# Nanobody variants against an acylphosphatase

The target is acylphosphatase from Teratosphaeriaceae, and the binder is a nanobody; residues are numbered sequentially along each chain.

Target: MSKRITYKVEGDVQGVNYRSFAVQKANGLNITGWAKNESDGTVGGEAQGDASSIDKFVEHLRMGPSAAKVSKVDHSDIETKNSDNGFER

Starting nanobody: DVQLQESGGGLVQAGGSLRLSCAASGSLSSDARMGWWRQAPGKEREFVARIYGDGSTTLADSVKGRFTISIDSAENTLALQMNRLKPEDTAVYYCFAYDDDVYWGQGTQVTVSS

Computed backbone of the complex, before any changes:
Amino acid sequence: MSKRITYKVEGDVQGVNYRSFAVQKANGLNITGWAKNESDGTVGGEAQGDASSIDKFVEHLRMGPSAAKVSKVDHSDIETKNSDNGFER
Amino acid sequence: DVQLQESGGGLVQAGGSLRLSCAASGSLSSDARMGWWRQAPGKEREFVARIYGDGSTTLADSVKGRFTISIDSAENTLALQMNRLKPEDTAVYYCFAYDDDVYWGQGTQVTVSS
Repeated sequence: MSKRITYKVEGDVQGVNYRSFAVQKANGLNITGWAKNESDGTVGGEAQGDASSIDKFVEHLRMGPSAAKVSKVDHSDIETKNSDNGFER
Repeated sequence: DVQLQESGGGLVQAGGSLRLSCAASGSLSSDARMGWWRQAPGKEREFVARIYGDGSTTLADSVKGRFTISIDSAENTLALQMNRLKPEDTAVYYCFAYDDDVYWGQGTQVTVSS
């Protein structure tokens, strides 16, 4: 069953290759969406894929690349889209 | 496959201490991370502490100076020593291991009364 979320990653998460990590995990899980550095120091984005894959993706977001210090991941369900071109950074 | 089991949770008065343990079974690489996240009612799971394969540690700002994370390689167990506990530390505490995949324990409840 397909599911889309919006998410926000808090912590020391910019300048640590977080977005590349997110792309890598999303591609491995067949997830489309995006990740961007936000002006408040967080990484935000959207992710769409199979519900179990989205759950796994959120777990990877909690971990982050080794240099990241993730403190929290917030996420909420949103409407699915038909128009993503893979997972963008 | 890795399986994790937490223990040591309970009820404690503010200012008190608890020691959580996490027994790990299965194989983890030398690059694996282990640690703890916690979840209070109505809130998202939040980071508490992690320890890396090289022994270095990271703690959340809210617990620095009060919590210590360690690993007993002889018993393959992870420990979280929690001192000077506060009511806001009340949560279910989840042990994790991360080694290409994320593994979680089932959680242990910590309740800090004022």

Every structure and every binding outcome below was predicted by a computer model; none was measured in the laboratory.

## CDR2 and CDR3 around target M63

The first variant was R50E+F96L, with one change in CDR2 and one in CDR3. For this variant, the predicted strength of binding shrank greatly, so the starting nanobody remained the best design so far. In that design, R50 made only light contact with target M63, A68, K69 and V70, while F96 rested against M63. The model found no reliable placement for the variant, so there were no new contacts to read. Leucine lacks the aromatic ring that F96 offered M63, which may have mattered, but the two changes were not separated.

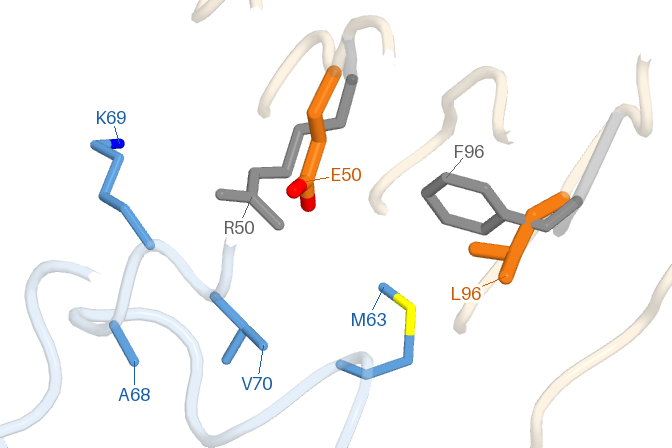
Close-up of R50E+F96L, with the old side chains in gray, the new ones in orange and target residues M63, A68, K69 and V70 in blue. Here and below, any dashes link polar atoms that lie close in one sampled model; a bond that most other predictions lack is treated as absent in the text.

R33V+Y98K came next, pairing a CDR1 change with one in CDR3. The variant was dropped: it was predicted to bind the target far worse. The side chain of R33 had hydrogen-bonded to the backbone of target M63 and G64, and Y98 had hydrogen-bonded to H60 while lying against H60 and M63. The model could not settle on a pose for the variant. Valine cannot make the side-chain hydrogen bonds that arginine did, a likely part of the loss, though the share due to Y98K is unknown.

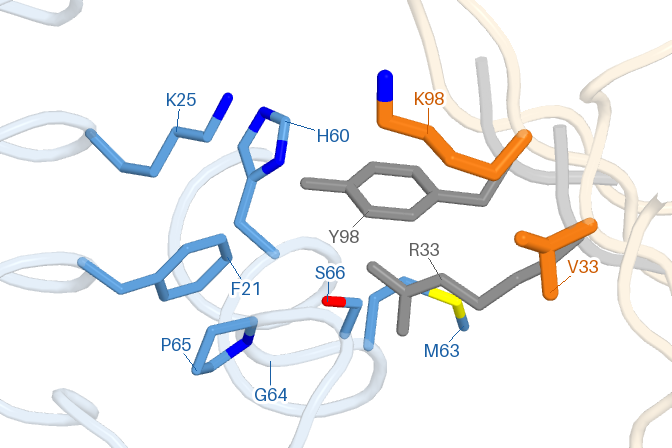
Close-up of R33V+Y98K laid onto the earlier design's pose, with target residues including H60, M63, G64 and S66.

## The CDR3 tip and its neighbours

D100S changed a single residue in CDR3. In the presence of D100S, binding to the target appeared about the same in the model, and the variant was not carried forward. D100 had sat at the margin of the interface, just grazing target K25 and H60, and S100 did the same. Removing the negative charge here seems to have mattered little, presumably because the contact was so slight.

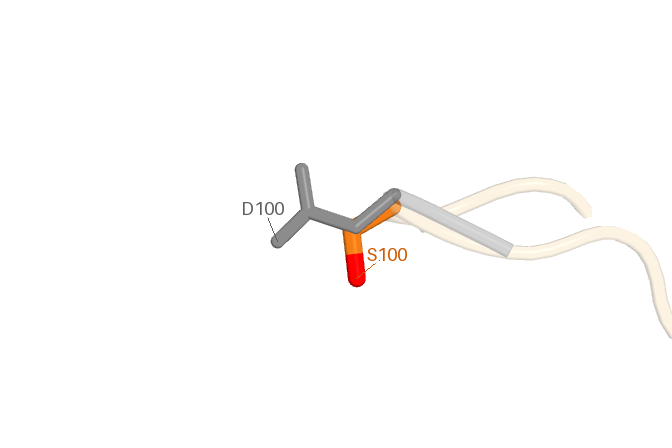
Close-up of D100S, with no target residue near enough to be drawn.

R33F+Y98L returned to CDR1 and CDR3. Against the target, this variant was predicted to perform far worse than the best design so far, which stayed in place. The contacts at stake were again R33's hydrogen bonds to the backbone of M63 and G64, and Y98's bond to H60 with its packing on H60 and M63. No dependable pose emerged. Both replacements are greasy side chains that cannot hydrogen-bond, which probably left polar partners unsatisfied, but neither change can be blamed alone.

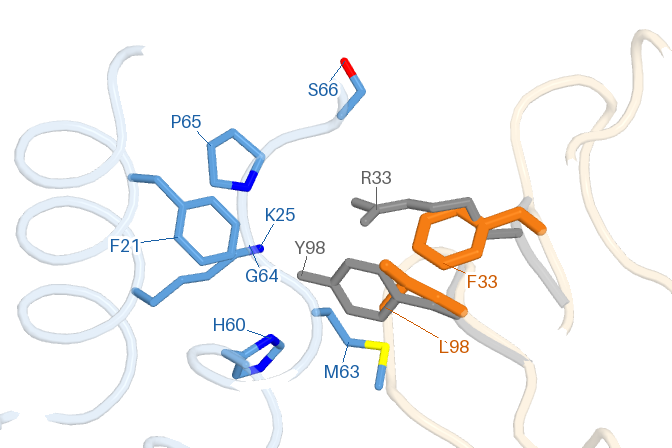
Close-up of R33F+Y98L laid onto the earlier design's pose, with target residues including H60, M63, G64 and S66.

R33V+V102H kept the CDR1 change to valine and added one at the far end of CDR3. Together they weakened predicted binding to the target by a large margin, and the starting nanobody was kept. V102 had nestled against target E59 and M63, beside the region R33 reached. The model again gave no trustworthy pose. Loss of R33's hydrogen bonds could account for much of this, since R33V had also been present in an earlier failure; the effect of the more polar H102 remains unresolved.

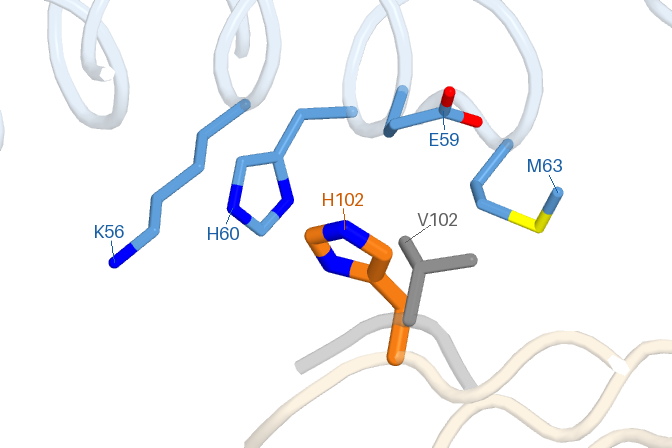
Close-up of R33V+V102H laid onto the earlier design's pose around V102H, with target residues K56, E59, H60 and M63.

## CDR2 beside target K69

T58K+L59F altered two adjacent CDR2 residues. For this variant, the predicted strength of binding grew, and it became the best design so far. T58 had lain against target K69, and K58 still did; L59 had made no steady contact, whereas the backbone of F59 now hydrogen-bonded to K69. The side chain of binder R50 also gained a hydrogen bond to the backbone of S66, while W37 lost its contact with V70. The added hydrogen bonds may have outweighed the cost of more positive charge near K69, which binder K64 now approached too. The two changes were not tested apart.

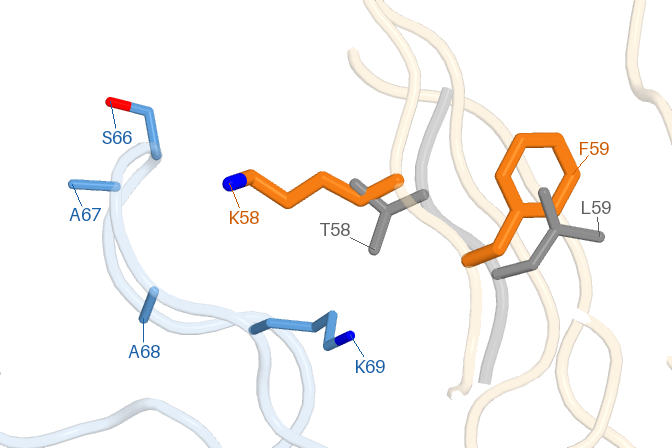
Close-up of T58K+L59F, with target residues S66, A67, A68 and K69.

## CDR3 over target M63 and H60

F96I tested the CDR3 phenylalanine by itself. The variant was set aside: it was predicted to bind the target far worse. F96 had been lying against M63, and with I96 the model no longer produced a convincing pose. Isoleucine is also hydrophobic, so greasiness alone was apparently not enough; the flat aromatic ring seems to suit M63 better.

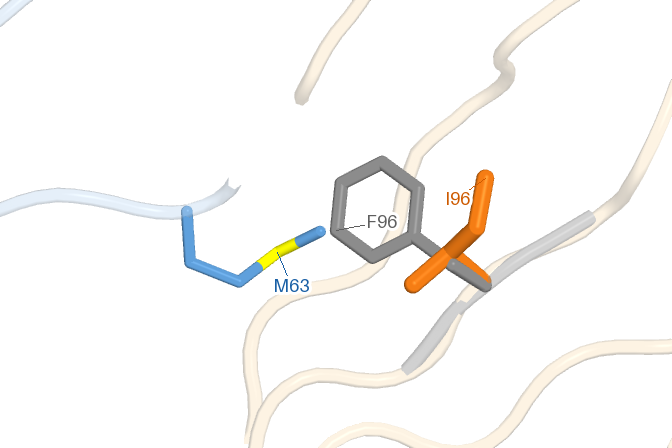
Close-up of F96I laid onto the earlier design's pose, with target residue M63.

D100P revisited the CDR3 tip. In the presence of D100P, predicted binding to the target appeared enhanced, and the change was carried forward. Both D100 and P100 merely brushed H60, and binder Y52 lost its side-chain hydrogen bond to the backbone of S66. The contacts therefore do not explain the gain. Loss of negative charge is an unlikely reason by itself, because D100S had made no clear difference.

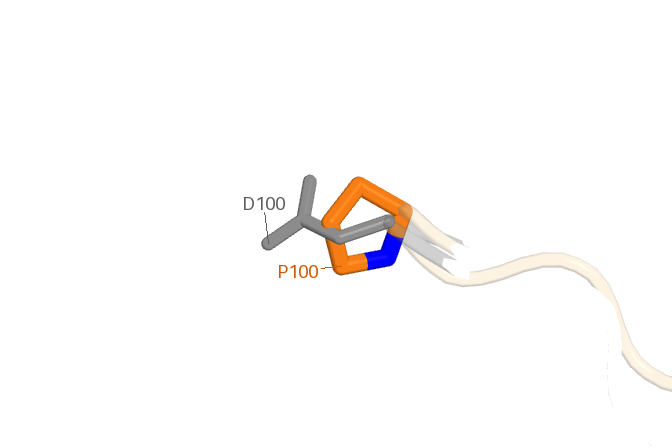
Close-up of D100P, with no target residue near enough to be drawn.

## CDR2 at the loop from S66 to A68

R50S+G53S placed two serines in CDR2. Against the target, the variant was predicted to perform better than the best design so far, and it took that place. The side chain of R50 had hydrogen-bonded to the backbone of S66 and A68; S50 made no steady contact, and neither G53 nor S53 did. Instead, K58 took over the hydrogen bonds to the backbone of S66 and A68, and Y52 settled against S66. The smaller S50 may have left room for K58, but the contribution of G53S is unknown.

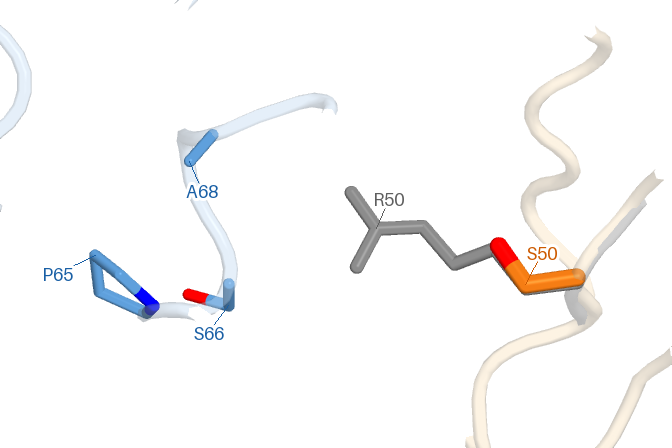
Close-up of R50S from the R50S+G53S variant, with target residues P65, S66 and A68.

## CDR3 and CDR1 at target H60, M63 and G64

Y98S+P100Q changed two CDR3 residues. The pair greatly weakened predicted binding to the target, so neither change was kept. Y98 had combined a hydrogen bond to H60 with packing on H60 and M63, while P100 only skimmed H60. The model offered no reliable pose. Serine is too small to replace the broad aromatic face of tyrosine, a plausible cause, although P100Q changed alongside it.

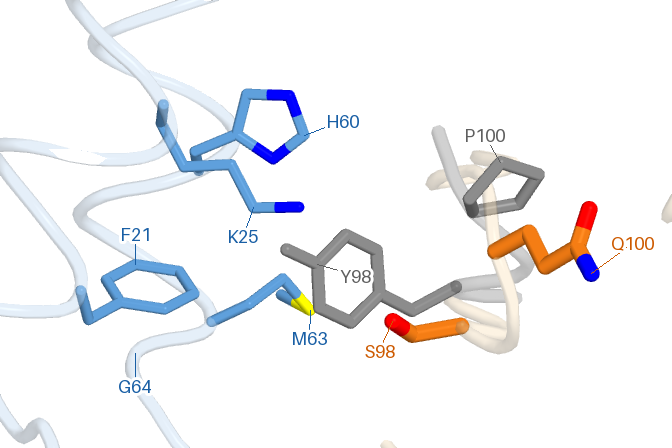
Close-up of Y98S+P100Q, with target residues including H60, M63 and G64.

R33E was a single change in CDR1. For this variant, the predicted strength of binding shrank greatly, and R33 was retained. R33 had hydrogen-bonded to the backbone of M63 and G64 and also lain against M63. E33 made no steady contact with the target, and binder K58 lost its packing on K69. Reversing the charge and shortening the side chain probably removed what let this position reach the target.

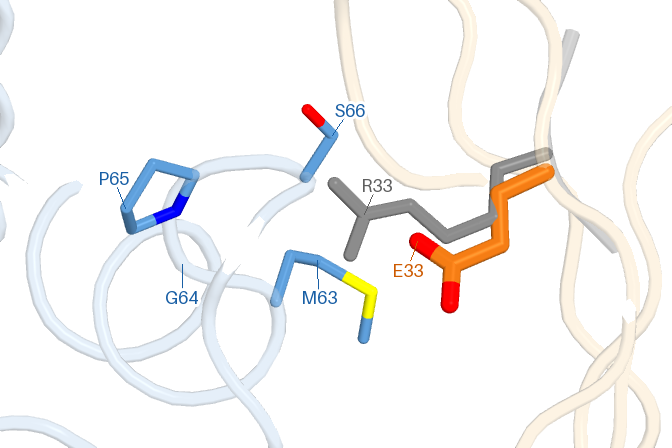
Close-up of R33E, with target residues M63, G64, P65 and S66.

## CDR2 at target K69 and the neighbouring loop

F59L restored the starting residue at position 59. The variant brought no clear gain or loss in predicted binding, and F59 stayed. The hydrogen bond to K69 persisted because it comes from the binder's backbone, although R33 lost its packing on M63. The identity of this side chain seems to matter little in this setting.

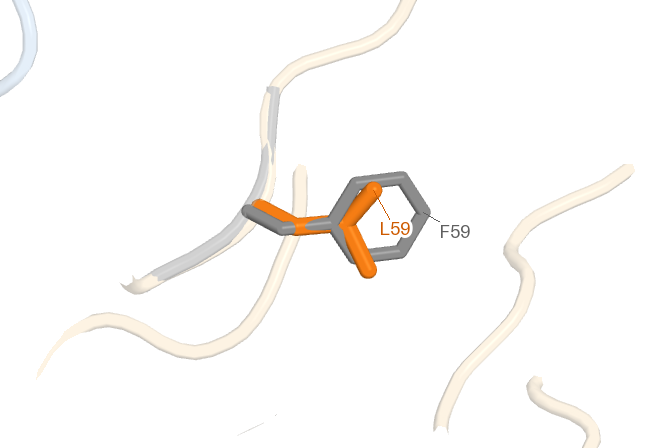
Close-up of F59L, with no target residue near enough to be drawn.

K58F+P100N joined a CDR2 change to one in CDR3. In the presence of both, predicted binding to the target appeared severely diminished, and the best design so far was unchanged. F58 still lay against K69 but lost K58's hydrogen bonds to the backbone of S66 and A68. N100 grazed H60 just as P100 had. Contacts with K69 from binder F47, F59 and D61 also disappeared, including D61's salt bridge. Phenylalanine's inability to hydrogen-bond through its side chain is a likely factor, but P100N was not isolated.

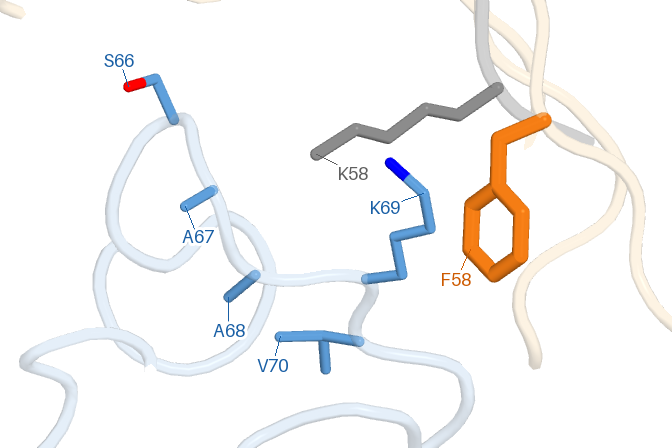
Close-up of K58F from the K58F+P100N variant, with target residues S66, A67, A68, K69 and V70.

R33Q gave CDR1 a neutral, polar side chain. Against the target, it was predicted to perform worse than the best design so far, and it was not adopted. Q33 made no steady contact, losing the hydrogen bonds to M63 and G64 and the packing on M63. Y52 also came away from S66, and K58 from K69. Polarity alone was apparently no substitute for arginine's longer, charged side chain.

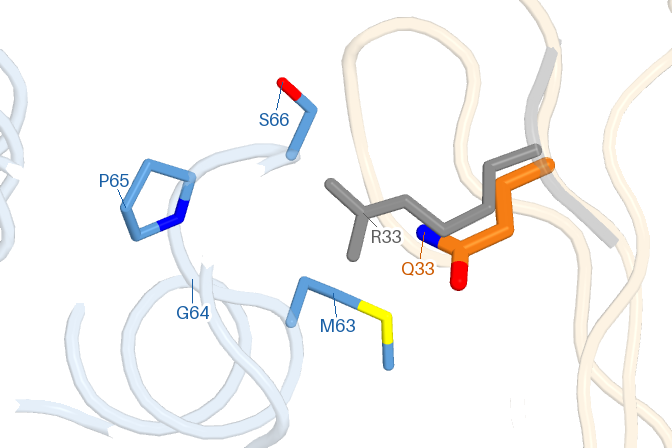
Close-up of R33Q, with target residues M63, G64, P65 and S66.

K58T+V102I combined changes in CDR2 and CDR3. Together they weakened predicted binding to the target by a large margin, and both were discarded. I102 kept V102's packing on E59 and M63. T58 still touched K69 but lost the hydrogen bonds to the backbone of S66 and A68, and the K69 contacts of F47, F59 and D61 vanished. The shorter threonine probably could not reach as lysine had, though V102I may also have contributed.

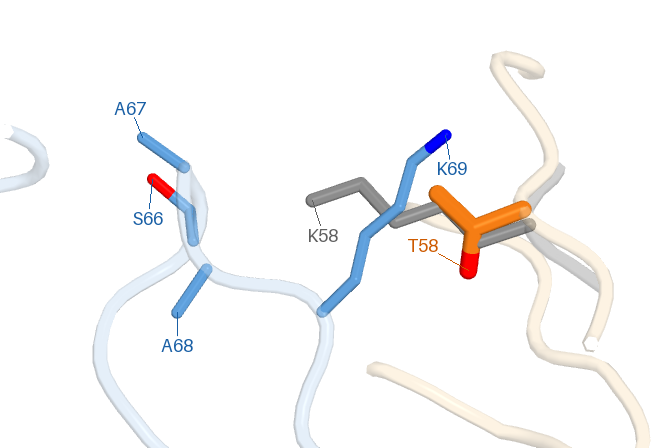
Close-up of K58T from the K58T+V102I variant, with target residues S66, A67, A68 and K69.

Y52D+K58T changed two CDR2 residues. For this variant, the predicted strength of binding shrank, and the best design so far held its place. D52 only grazed S66, where Y52 had packed, and T58 again lost K58's hydrogen bonds while still touching K69. R33 and F47 lost packing on M63 and K69, while E44 gained contact with K72. Smaller side chains at both positions may have reduced the hold on this loop, but their effects cannot be divided.

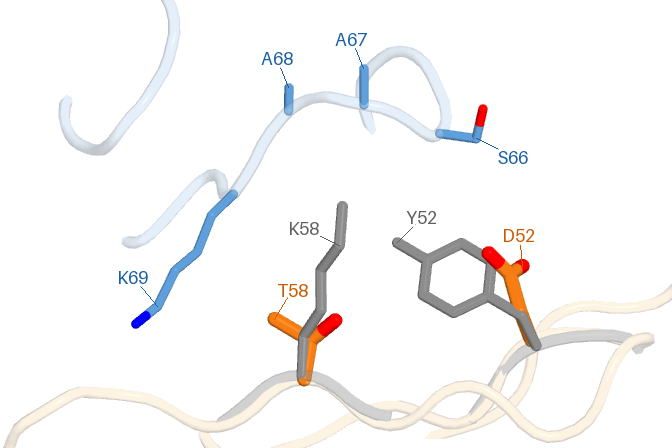
Close-up of Y52D+K58T, with target residues S66, A67, A68 and K69.

## The overall best design

The best design overall was the R50S+G53S variant, which also carried T58K, L59F and D100P. It was predicted to bind far better than the starting nanobody.

Final nanobody: DVQLQESGGGLVQAGGSLRLSCAASGSLSSDARMGWWRQAPGKEREFVASIYSDGSTKFADSVKGRFTISIDSAENTLALQMNRLKPEDTAVYYCFAYDPDVYWGQGTQVTVSS

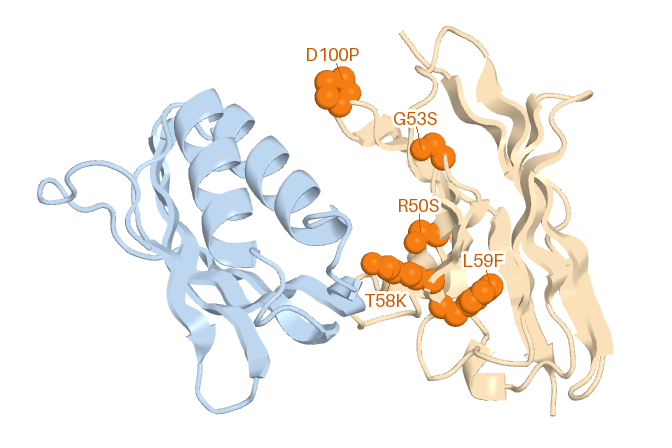
The whole final complex, with the target in pale blue, the binder in pale orange and the side chains that differ from the start as orange spheres.

## What this target wants from a binder

The predictions favor arginine at position 33, where its side chain can hydrogen-bond to the backbone of target M63 and G64. Glutamate and glutamine each failed there alone, and valine and phenylalanine failed in combinations. They also favor an aromatic residue at 96 against M63: isoleucine failed alone, and leucine failed alongside R50E.

Tyrosine at 98 appears valuable for joining a hydrogen bond to H60 with aromatic packing on H60 and M63. Lysine, leucine and serine all fared far worse, but always with a second change. V102 fills a hydrophobic spot by E59 and M63; its replacements were likewise never tested alone.

In CDR2, the predictions favor a long side chain at 58 that can hydrogen-bond to the backbone of S66 and A68, with a small residue at 50. Touching K69 was not enough for phenylalanine or threonine at 58, though both came with other changes. Position 59 tolerated leucine or phenylalanine, and proline at 100 was favored for reasons the contacts do not show. The main things to avoid are losing the hydrogen bonds at 33 and trading the aromatic ring at 96 for an aliphatic side chain.